Nanobody design against a Streptomyces DUF6299 family protein

This site on a DUF6299 family protein from an unclassified Streptomyces poses a problem of fit. Its strands present glycines, alanines and larger nonpolar side chains, with a few charges nearby. A binder must cover that uneven surface without crowding it or stripping water from charges that find no partner.

Target sequence: MPLRPVLGALGAATAAVLALSTPATAAPGDNLTIDQTARLSADGTVTVYGTYRCFDASGPAFVGAAISQDPSATRYGIGGTRAVCDGAYHRWHDSGTVTSNRLTPGPARVEAALVELRPHNGLPLPHIHASHERNVVLVED

Starting nanobody (VHH): QVQLQESGGGLVQAGGSLRLSCAASGSALKDSYTTWYRQAPGKQREWVATMILNFFMLYASSVEGRFTLSRDNAKNTVYLQMNSLKPEDTAVYYCNLLRGGDGYWGQGTQVTVSS

Co-folded model of the target and the binder:
């Protein structure tokens, strides 16, 4: 039975930086979510899940995530997965092994970003499609 | 207005190590993306590595396994640890910071790897 997350900080995770010329007839915008439950396996592997949607990628795109449990708080990068920006919703997950004893079941905070390395004059530059932060519950397998 | 200062370049023998620093003014690293590029004489500038929101790192295949990104939040500084350096790593290294849709460049730091 998954634990419900404790809402301590209402979330301010937004990636959108202002551009004003959004076409009214364009497909729905980019999106990134984080599921409220993350998994911790006995070997210290953490898995975080969610959904995304993005459009018009001309370079490789990825969803990366990190988790923390402490205000002083070492963030543990969980990894990244390739994203497909075809305008459809996709599920994502990232898994990574964190040093044992550093994370425990219970409340945690996850940060995630959907980023494309978009060519600009032949030079890949990061283009942020979406980012999100969420309090989640880390549950033991 | 963001100001970036790279440092840590120099002359090193092949197989050696250097650590580059990119120090940003104020708290500019928060909610930003930091990218290292390099440019050898007579060559186009090339992508080396990107730190995404301080936790997710991407590396060019030519440097993966040899270069490592890290940061110090208290010093508002991103580091590029370069190990097992090769003569082909010789270049001016530039730090770029993307924040709020705006990109900022440092002045560059020279790395020279002699055999």
């Amino acid at each position: 039975m998954p634990l419900r997350p404790v809402l301590g900080a209402l979330g301010a995770a937004t990636a959108a930086v202002l551009a004003l010329s959004t076409p009214a007839t364009a497909a729905p915008g980019d999106n990134l979510t984080i599921d409220q439950t993350a998994r911790l396996s006995a070997d210290g592997t953490v898995t975080v899940y969610g959904t995304y949607r993005c459009f018009d990628a001309s370079g490789p795109a990825f969803v990366g995530a990190a988790i923390s449990q402490d205000p002083s708080a070492t963030r543990y990068g969980i990894g990244g997965t390739r994203a497909v920006c075809d305008g459809a919703y996709h599920r994502w997950h990232d898994s990574g092994t964190v040093t044992s004893n550093r994370l425990t079941p219970g409340p945690a905070r996850v940060e995630a970003a959907l980023v494309e390395l978009r060519p600009h004059n032949g030079l890949p530059l990061p283009h942020i499609h979406a980012s999100h932060e969420r309090n989640v519950v880390l549950v033991e397998d | 207005q963001v100001q970036l200062q790279e440092s840590g370049g120099g002359l090193v023998q092949a197989g050696g190590s250097l650590r580059l620093s990119c120090a940003a003014s104020g708290s500019a690293l928060k909610d930003s993306y930091t990218t290292w590029y390099r440019q050898a004489p007579g060559k186009q500038r090339e992508w080396v590595a990107t730190m995404i929101l301080n936790f997710f790192m991407l590396y060019a295949s030519s440097v993966e396994g040899r270069f490592t990104l890290s940061r110090d939040n208290a010093k508002n500084t991103v580091y590029l640890q370069m190990n097992s350096l090769k003569p082909e790593d010789t270049a001016v290294y530039y730090c770029n910071l993307l924040r709020g849709g705006d990109g900022y460049w440092g002045q560059g730091t020279q790395v020279t790897v002699s055999s």

All structures and outcomes here are computed, and none has been tested experimentally. Numbering runs sequentially along each chain, not by an antibody scheme. Each design makes swaps in the template, the best binder so far, and is compared with it.

At the outset, the binder's framework residues Tyr37, Arg45, Trp47 and Trp105 gather around target Leu117 and the stretch from Leu123 to Leu125. Tyr33 in CDR1 and Leu98 in CDR3 meet target Pro126, while CDR2 spreads across the neighboring strands.

Once Thr35Ile/Phe56Ile is made, the binder is predicted to grip the target more loosely than the template does. In the template, CDR1's Thr35 only grazes target Pro126, while CDR2's Phe56 lies across target Phe62, Gly64, Gly79 and Gly80. Glycines leave room for a flat ring, so losing it may matter, but the variant has no reliable placement and neither swap can be singled out.

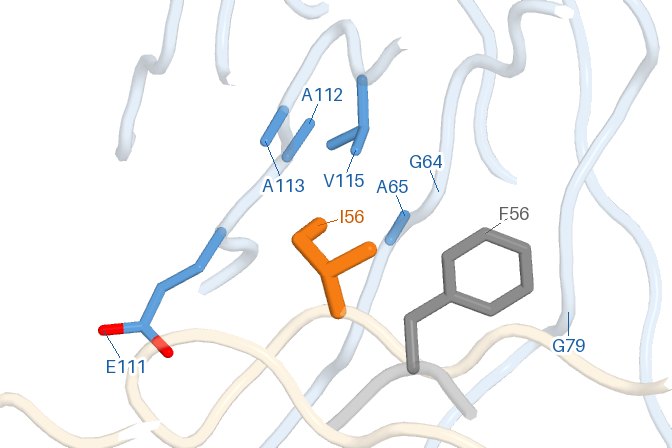
Phe56Ile near target Gly64, Ala65 and Gly79, with the old side chain gray, the new one orange and target residues blue. The close-ups each come from a single predicted structure, whose polar contacts are dashed; the text counts only contacts that most of the models share.

Tyr33Phe/Thr34Val/Phe56Ile is predicted to weaken binding. Binder Phe33 keeps the tyrosine's contacts with target Pro126 and Ile128, and CDR1 position 34 has no lasting contact either way. Ile56 stays on target Gly64 but trades the ring's other partners for Ala65 and Ala112. The binder shifts, bringing its Trp47 onto target Phe62 and its Leu58 onto target Val115. These contacts do not reveal which swap is costly.

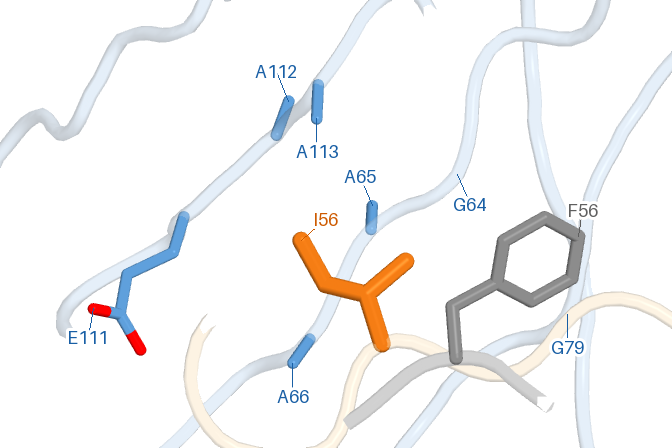
Phe56Ile beside target Gly64, Ala65 and Ala112.

Applied to the template, Leu58Asp strongly disfavors binding in the prediction. This CDR2 leucine rests against target Phe62 and Leu117, and with aspartate the complex can no longer be placed with confidence. A carboxylate is expensive to take out of water, and these nonpolar neighbors probably offer nothing in return.

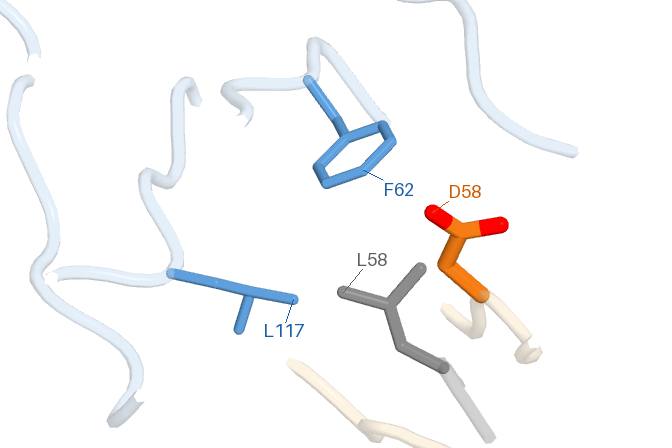
Leu58Asp next to target Phe62 and Leu117.

With Phe55Ala, predicted affinity goes up. The CDR2 ring lay against target Ala66 and Glu111, whereas alanine just brushes target Ala66 and Gly77. Binder Tyr33 also loses target Pro126, and binder Asp31 approaches the like charge of target Glu111, so the contacts do not explain the gain. The ring may have been an awkward fit beside that acid. Ala55 enters the template.

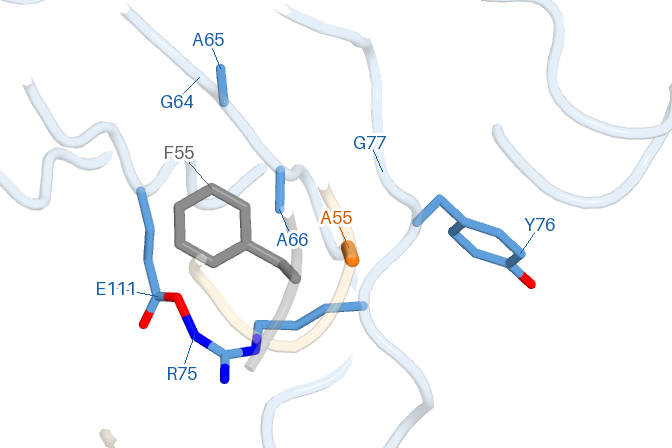
Phe55Ala with target Ala66, Gly77 and Glu111.

Computed affinity after Leu53Asp/Phe56Ile/Met57Leu, all in CDR2, is improved. Leu53 lay against target Glu111, Ala112 and Ala113; Asp53 instead forms a salt bridge and a backbone hydrogen bond with target Arg75. Ile56 settles on target Gly64, Ala65, Ala112 and Ala113, and Leu57 skims target Gly79 and Gly80, where methionine had no stable contact. As the binder shifts, its Tyr37, Trp47 and Thr50 gain packing against target Pro124, Phe62 and Pro126 respectively, and its Asp31 leaves target Glu111.

The charge pair is a plausible source of the gain, though this design does not isolate it. Ile56, present in two weaker designs, is evidently acceptable in this company. All three swaps are carried forward.

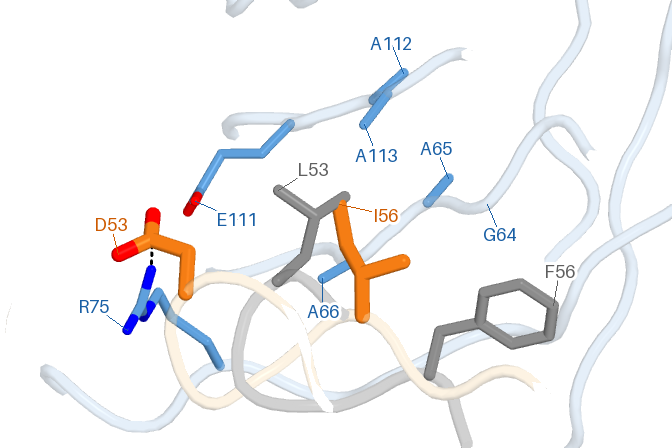
Phe56Ile and Leu53Asp among target Gly64, Ala65, Arg75 and Ala112.

In the modelled complex, Lys30Ser/Tyr33Phe is an affinity-enhancing change. CDR1 position 30 makes no sustained contact as lysine or serine, and Phe33 covers target Pro126 and Ile128 just as tyrosine did. Shedding a hydroxyl could suit that nonpolar patch, but the unchanged contacts leave the cause open. Both swaps join the template.

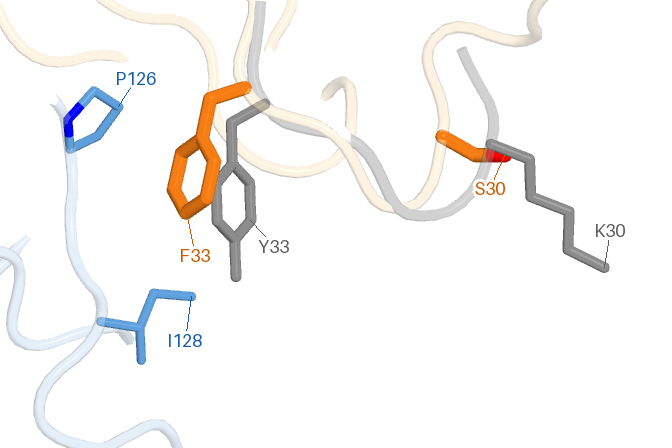
Tyr33Phe and Lys30Ser, with target Pro126 and Ile128.

With Thr34Ile/Thr50Leu, the binder is expected to hold the target more tightly than the template does. Position 34 still has no regular partner. In CDR2, Leu50 replaces a small polar side chain against target Pro126 with a larger nonpolar one, which may cover the proline better. Framework Arg71 gains a hydrogen bond to the backbone of target Arg75, while binder Leu58 loses target Val115. The swaps are kept together, their separate contributions unknown.

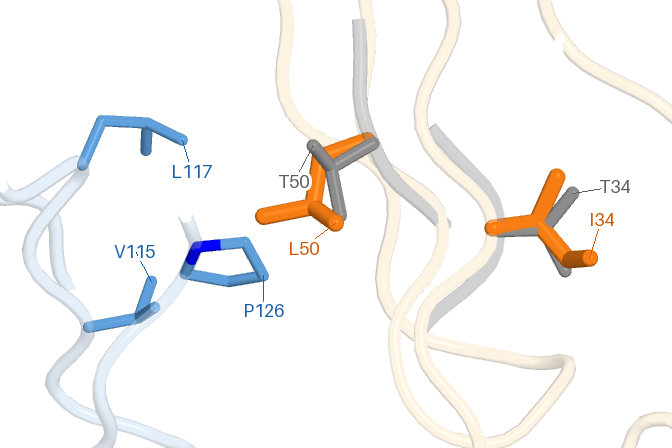
Thr50Leu and Thr34Ile, with the old binder laid onto the new pose and target Val115, Leu117 and Pro126 shown.

Ile52Phe is predicted to leave binding essentially unchanged. The CDR2 isoleucine touches target Val115 and Ile128; the ring keeps Ile128 and exchanges Val115 for Ala113. Binder Phe33 picks up target Val115, binder Leu50 moves from target Pro126 to Leu117, and the binder's Arg71 hydrogen bond disappears. The extra bulk seems to redistribute packing without improving it, and the template retains Ile52.

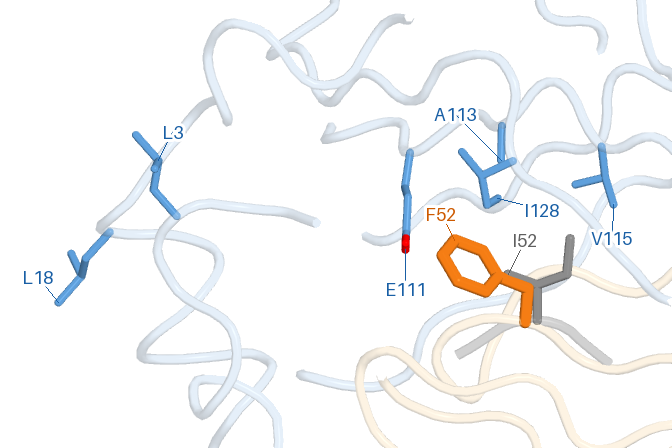
Ile52Phe near target Ala113, Val115 and Ile128.

Applied to the template, Ser32Gly/Leu58Asn heavily disfavors computed binding. CDR1 position 32 has no steady partner before or after. Asn58 still meets target Phe62, but presents a polar amide where leucine offered hydrocarbon. Binder Asp53 loses its salt bridge to target Arg75, and binder Arg71 its hydrogen bond. The result agrees with a nonpolar preference at 58, although glycine may also loosen CDR1.

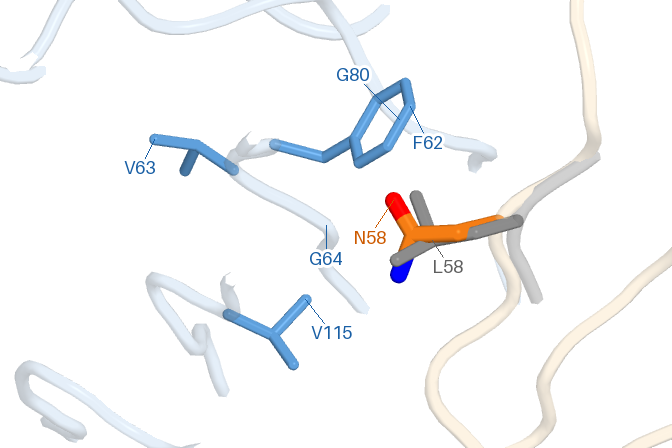
Leu58Asn beside target Phe62, Gly64 and Val115.

With Leu50Phe/Leu57Phe, predicted affinity drops sharply. In the template these CDR2 leucines sit against target Pro126 and Gly77 respectively, and the variant yields no dependable pose. Both replacements are nonpolar, so size or shape is the likelier problem. Either rigid ring, or both, may crowd the interface.

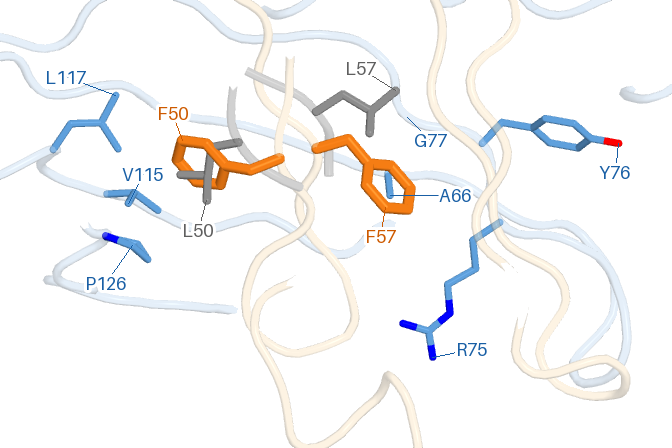
Leu57Phe and Leu50Phe with target Gly77, Val115 and Pro126.

Modelled affinity after Asp31Gly is about the same. Neither residue at this CDR1 position keeps in touch with the target. The hydrogen bond from binder Arg71 to target Arg75 is lost without evident cost, as with Ile52Phe, suggesting that it contributes little. The template keeps Asp31.

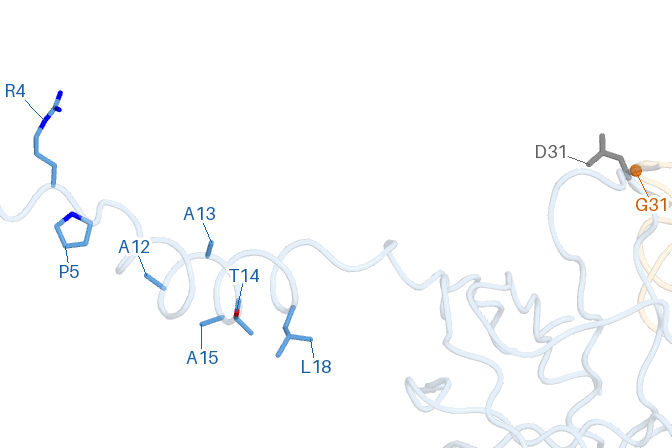
Asp31Gly with target Arg4, Pro5 and Thr14.

For the predicted complex, Asp31Glu is an affinity-neutral change. The longer side chain keeps the charge and still finds no consistent target partner. Since both removing and extending the acid make little difference, position 31 appears tolerant. The template is unchanged.

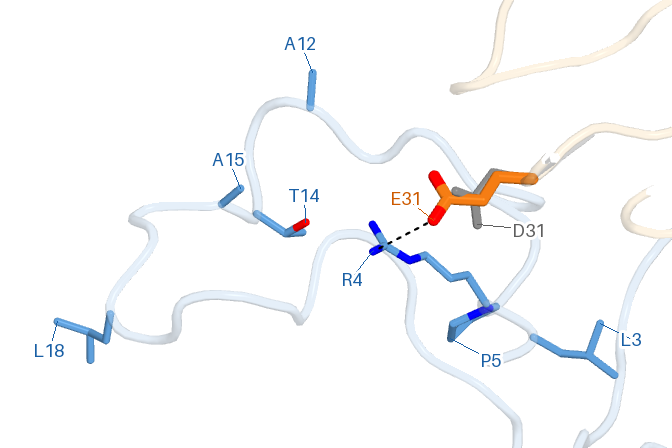
Asp31Glu with target Arg4, Thr14 and Leu18.

Once Asp31Met/Phe33Leu/Leu58Ser is made, the binder is expected to grip far more loosely than the template. Met31 has no lasting contact, and Leu33 keeps the ring's partners, target Pro126 and Ile128. Ser58 makes only glancing contact with target Phe62 and Gly80. The binder shifts, and its Asp53 loses both bonds to target Arg75. Every polar replacement at 58 has accompanied a large predicted loss, which makes serine the main suspect, though the smaller side chain at 33 may contribute.

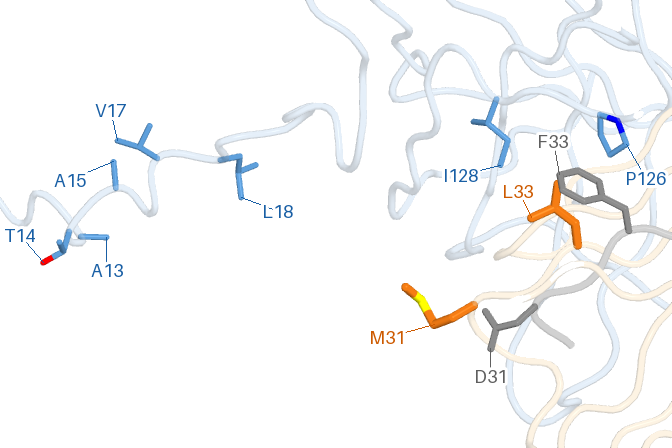
Phe33Leu and Asp31Met, with target Leu18, Pro126 and Ile128.

Asp53Arg/Ala55Tyr is predicted to weaken binding. Binder Asp53 pairs with target Arg75 while sitting near the like charge of target Glu111. Arg53 forms a salt bridge with Glu111 instead, giving up both bonds to Arg75. Tyr55 rests against target Arg75 as alanine did, and binder Leu57 loses target Gly77. The new charge pair may be a poorer substitute, or a ring at 55 may again fit badly. The template stays as it is.

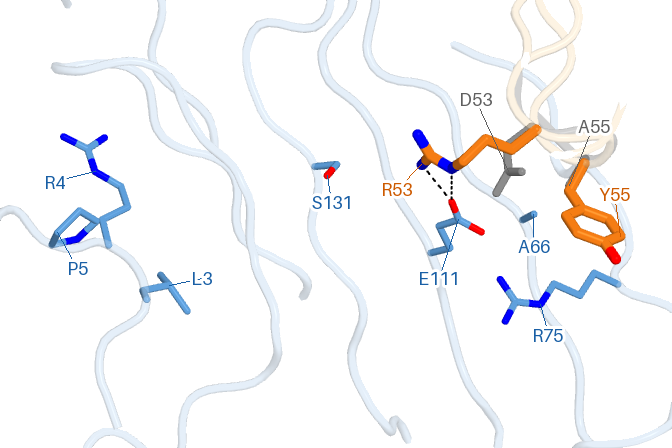
Asp53Arg and Ala55Tyr with target Ala66, Arg75 and Glu111.

Applied to the template, Leu50Ala/Ile52Val/Asp53Gly greatly disfavors predicted binding. All three CDR2 side chains shrink. Val52 still reaches target Val115 and Ile128, but Ala50 lets go of target Pro126 and Gly53 of target Arg75. The binder shifts, and added packing by its Ile56 and Leu58 apparently cannot offset the loss of both a nonpolar contact and a charge pair.

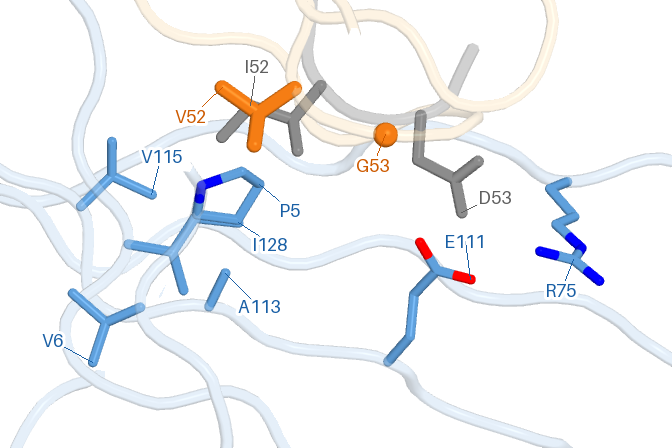
Ile52Val and Asp53Gly with target Arg75, Val115 and Ile128.

With Asp53Gly alone, computed affinity goes down. The salt bridge and backbone hydrogen bond to target Arg75 vanish, the binder shifts, and its Arg71 hydrogen bond is lost too. Aspartate thus seems worth its proximity to target Glu111, though glycine also makes the loop more flexible. The loss is smaller than in the previous design, implying a further cost there from Leu50Ala, Ile52Val or both.

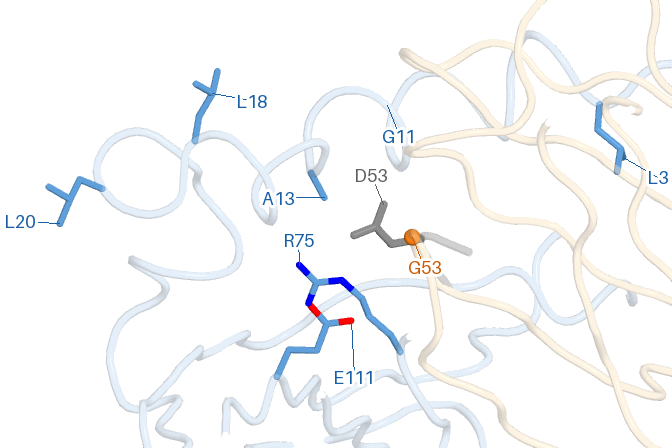
Asp53Gly near target Arg75 and Glu111.

The best design overall is the template reached with Thr34Ile/Thr50Leu. It carries Lys30Ser/Tyr33Phe/Thr34Ile/Thr50Leu/Leu53Asp/Phe55Ala/Phe56Ile/Met57Leu, has a confidently modelled interface, and is predicted to bind far better than the starting nanobody.

Final sequence: QVQLQESGGGLVQAGGSLRLSCAASGSALSDSFITWYRQAPGKQREWVALMIDNAILLYASSVEGRFTLSRDNAKNTVYLQMNSLKPEDTAVYYCNLLRGGDGYWGQGTQVTVSS

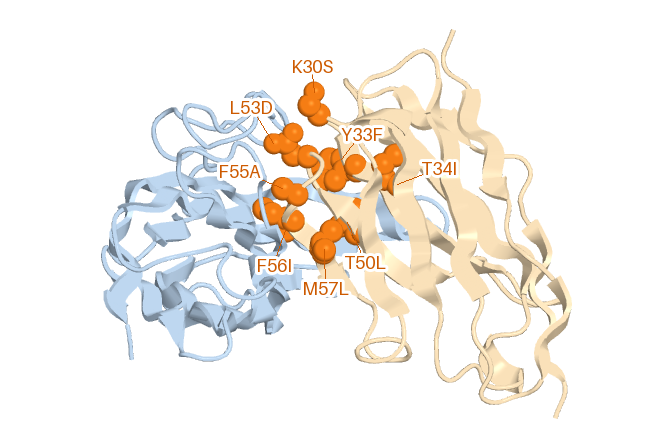
The whole final complex, with the target pale blue, the binder pale orange and side chains that differ from the start as orange spheres.

The predictions favor a largely nonpolar binding face with one well-placed acid. Binder Leu58 against target Phe62 and binder Asp53 against target Arg75 have the most direct support. Binder Phe33, Leu50 and Leu98 cover target Pro126, and position 52 accepts isoleucine or phenylalanine against target Ile128. A small alanine is favored over phenylalanine at binder position 55, with aliphatic Ile56 and Leu57 over the target's glycines and alanines, although those two were only adopted together with Asp53. Framework Tyr37, Arg45, Trp47 and Trp105 hold the region around target Leu123 and Pro124, including a hydrogen bond from Tyr37 to the Pro124 backbone, and were never varied.

Binder position 31 has latitude. The predictions argue against polar or charged side chains at 58, giving up the acid at 53, placing rings at both 50 and 57, and trimming 50, 52 and 53 together.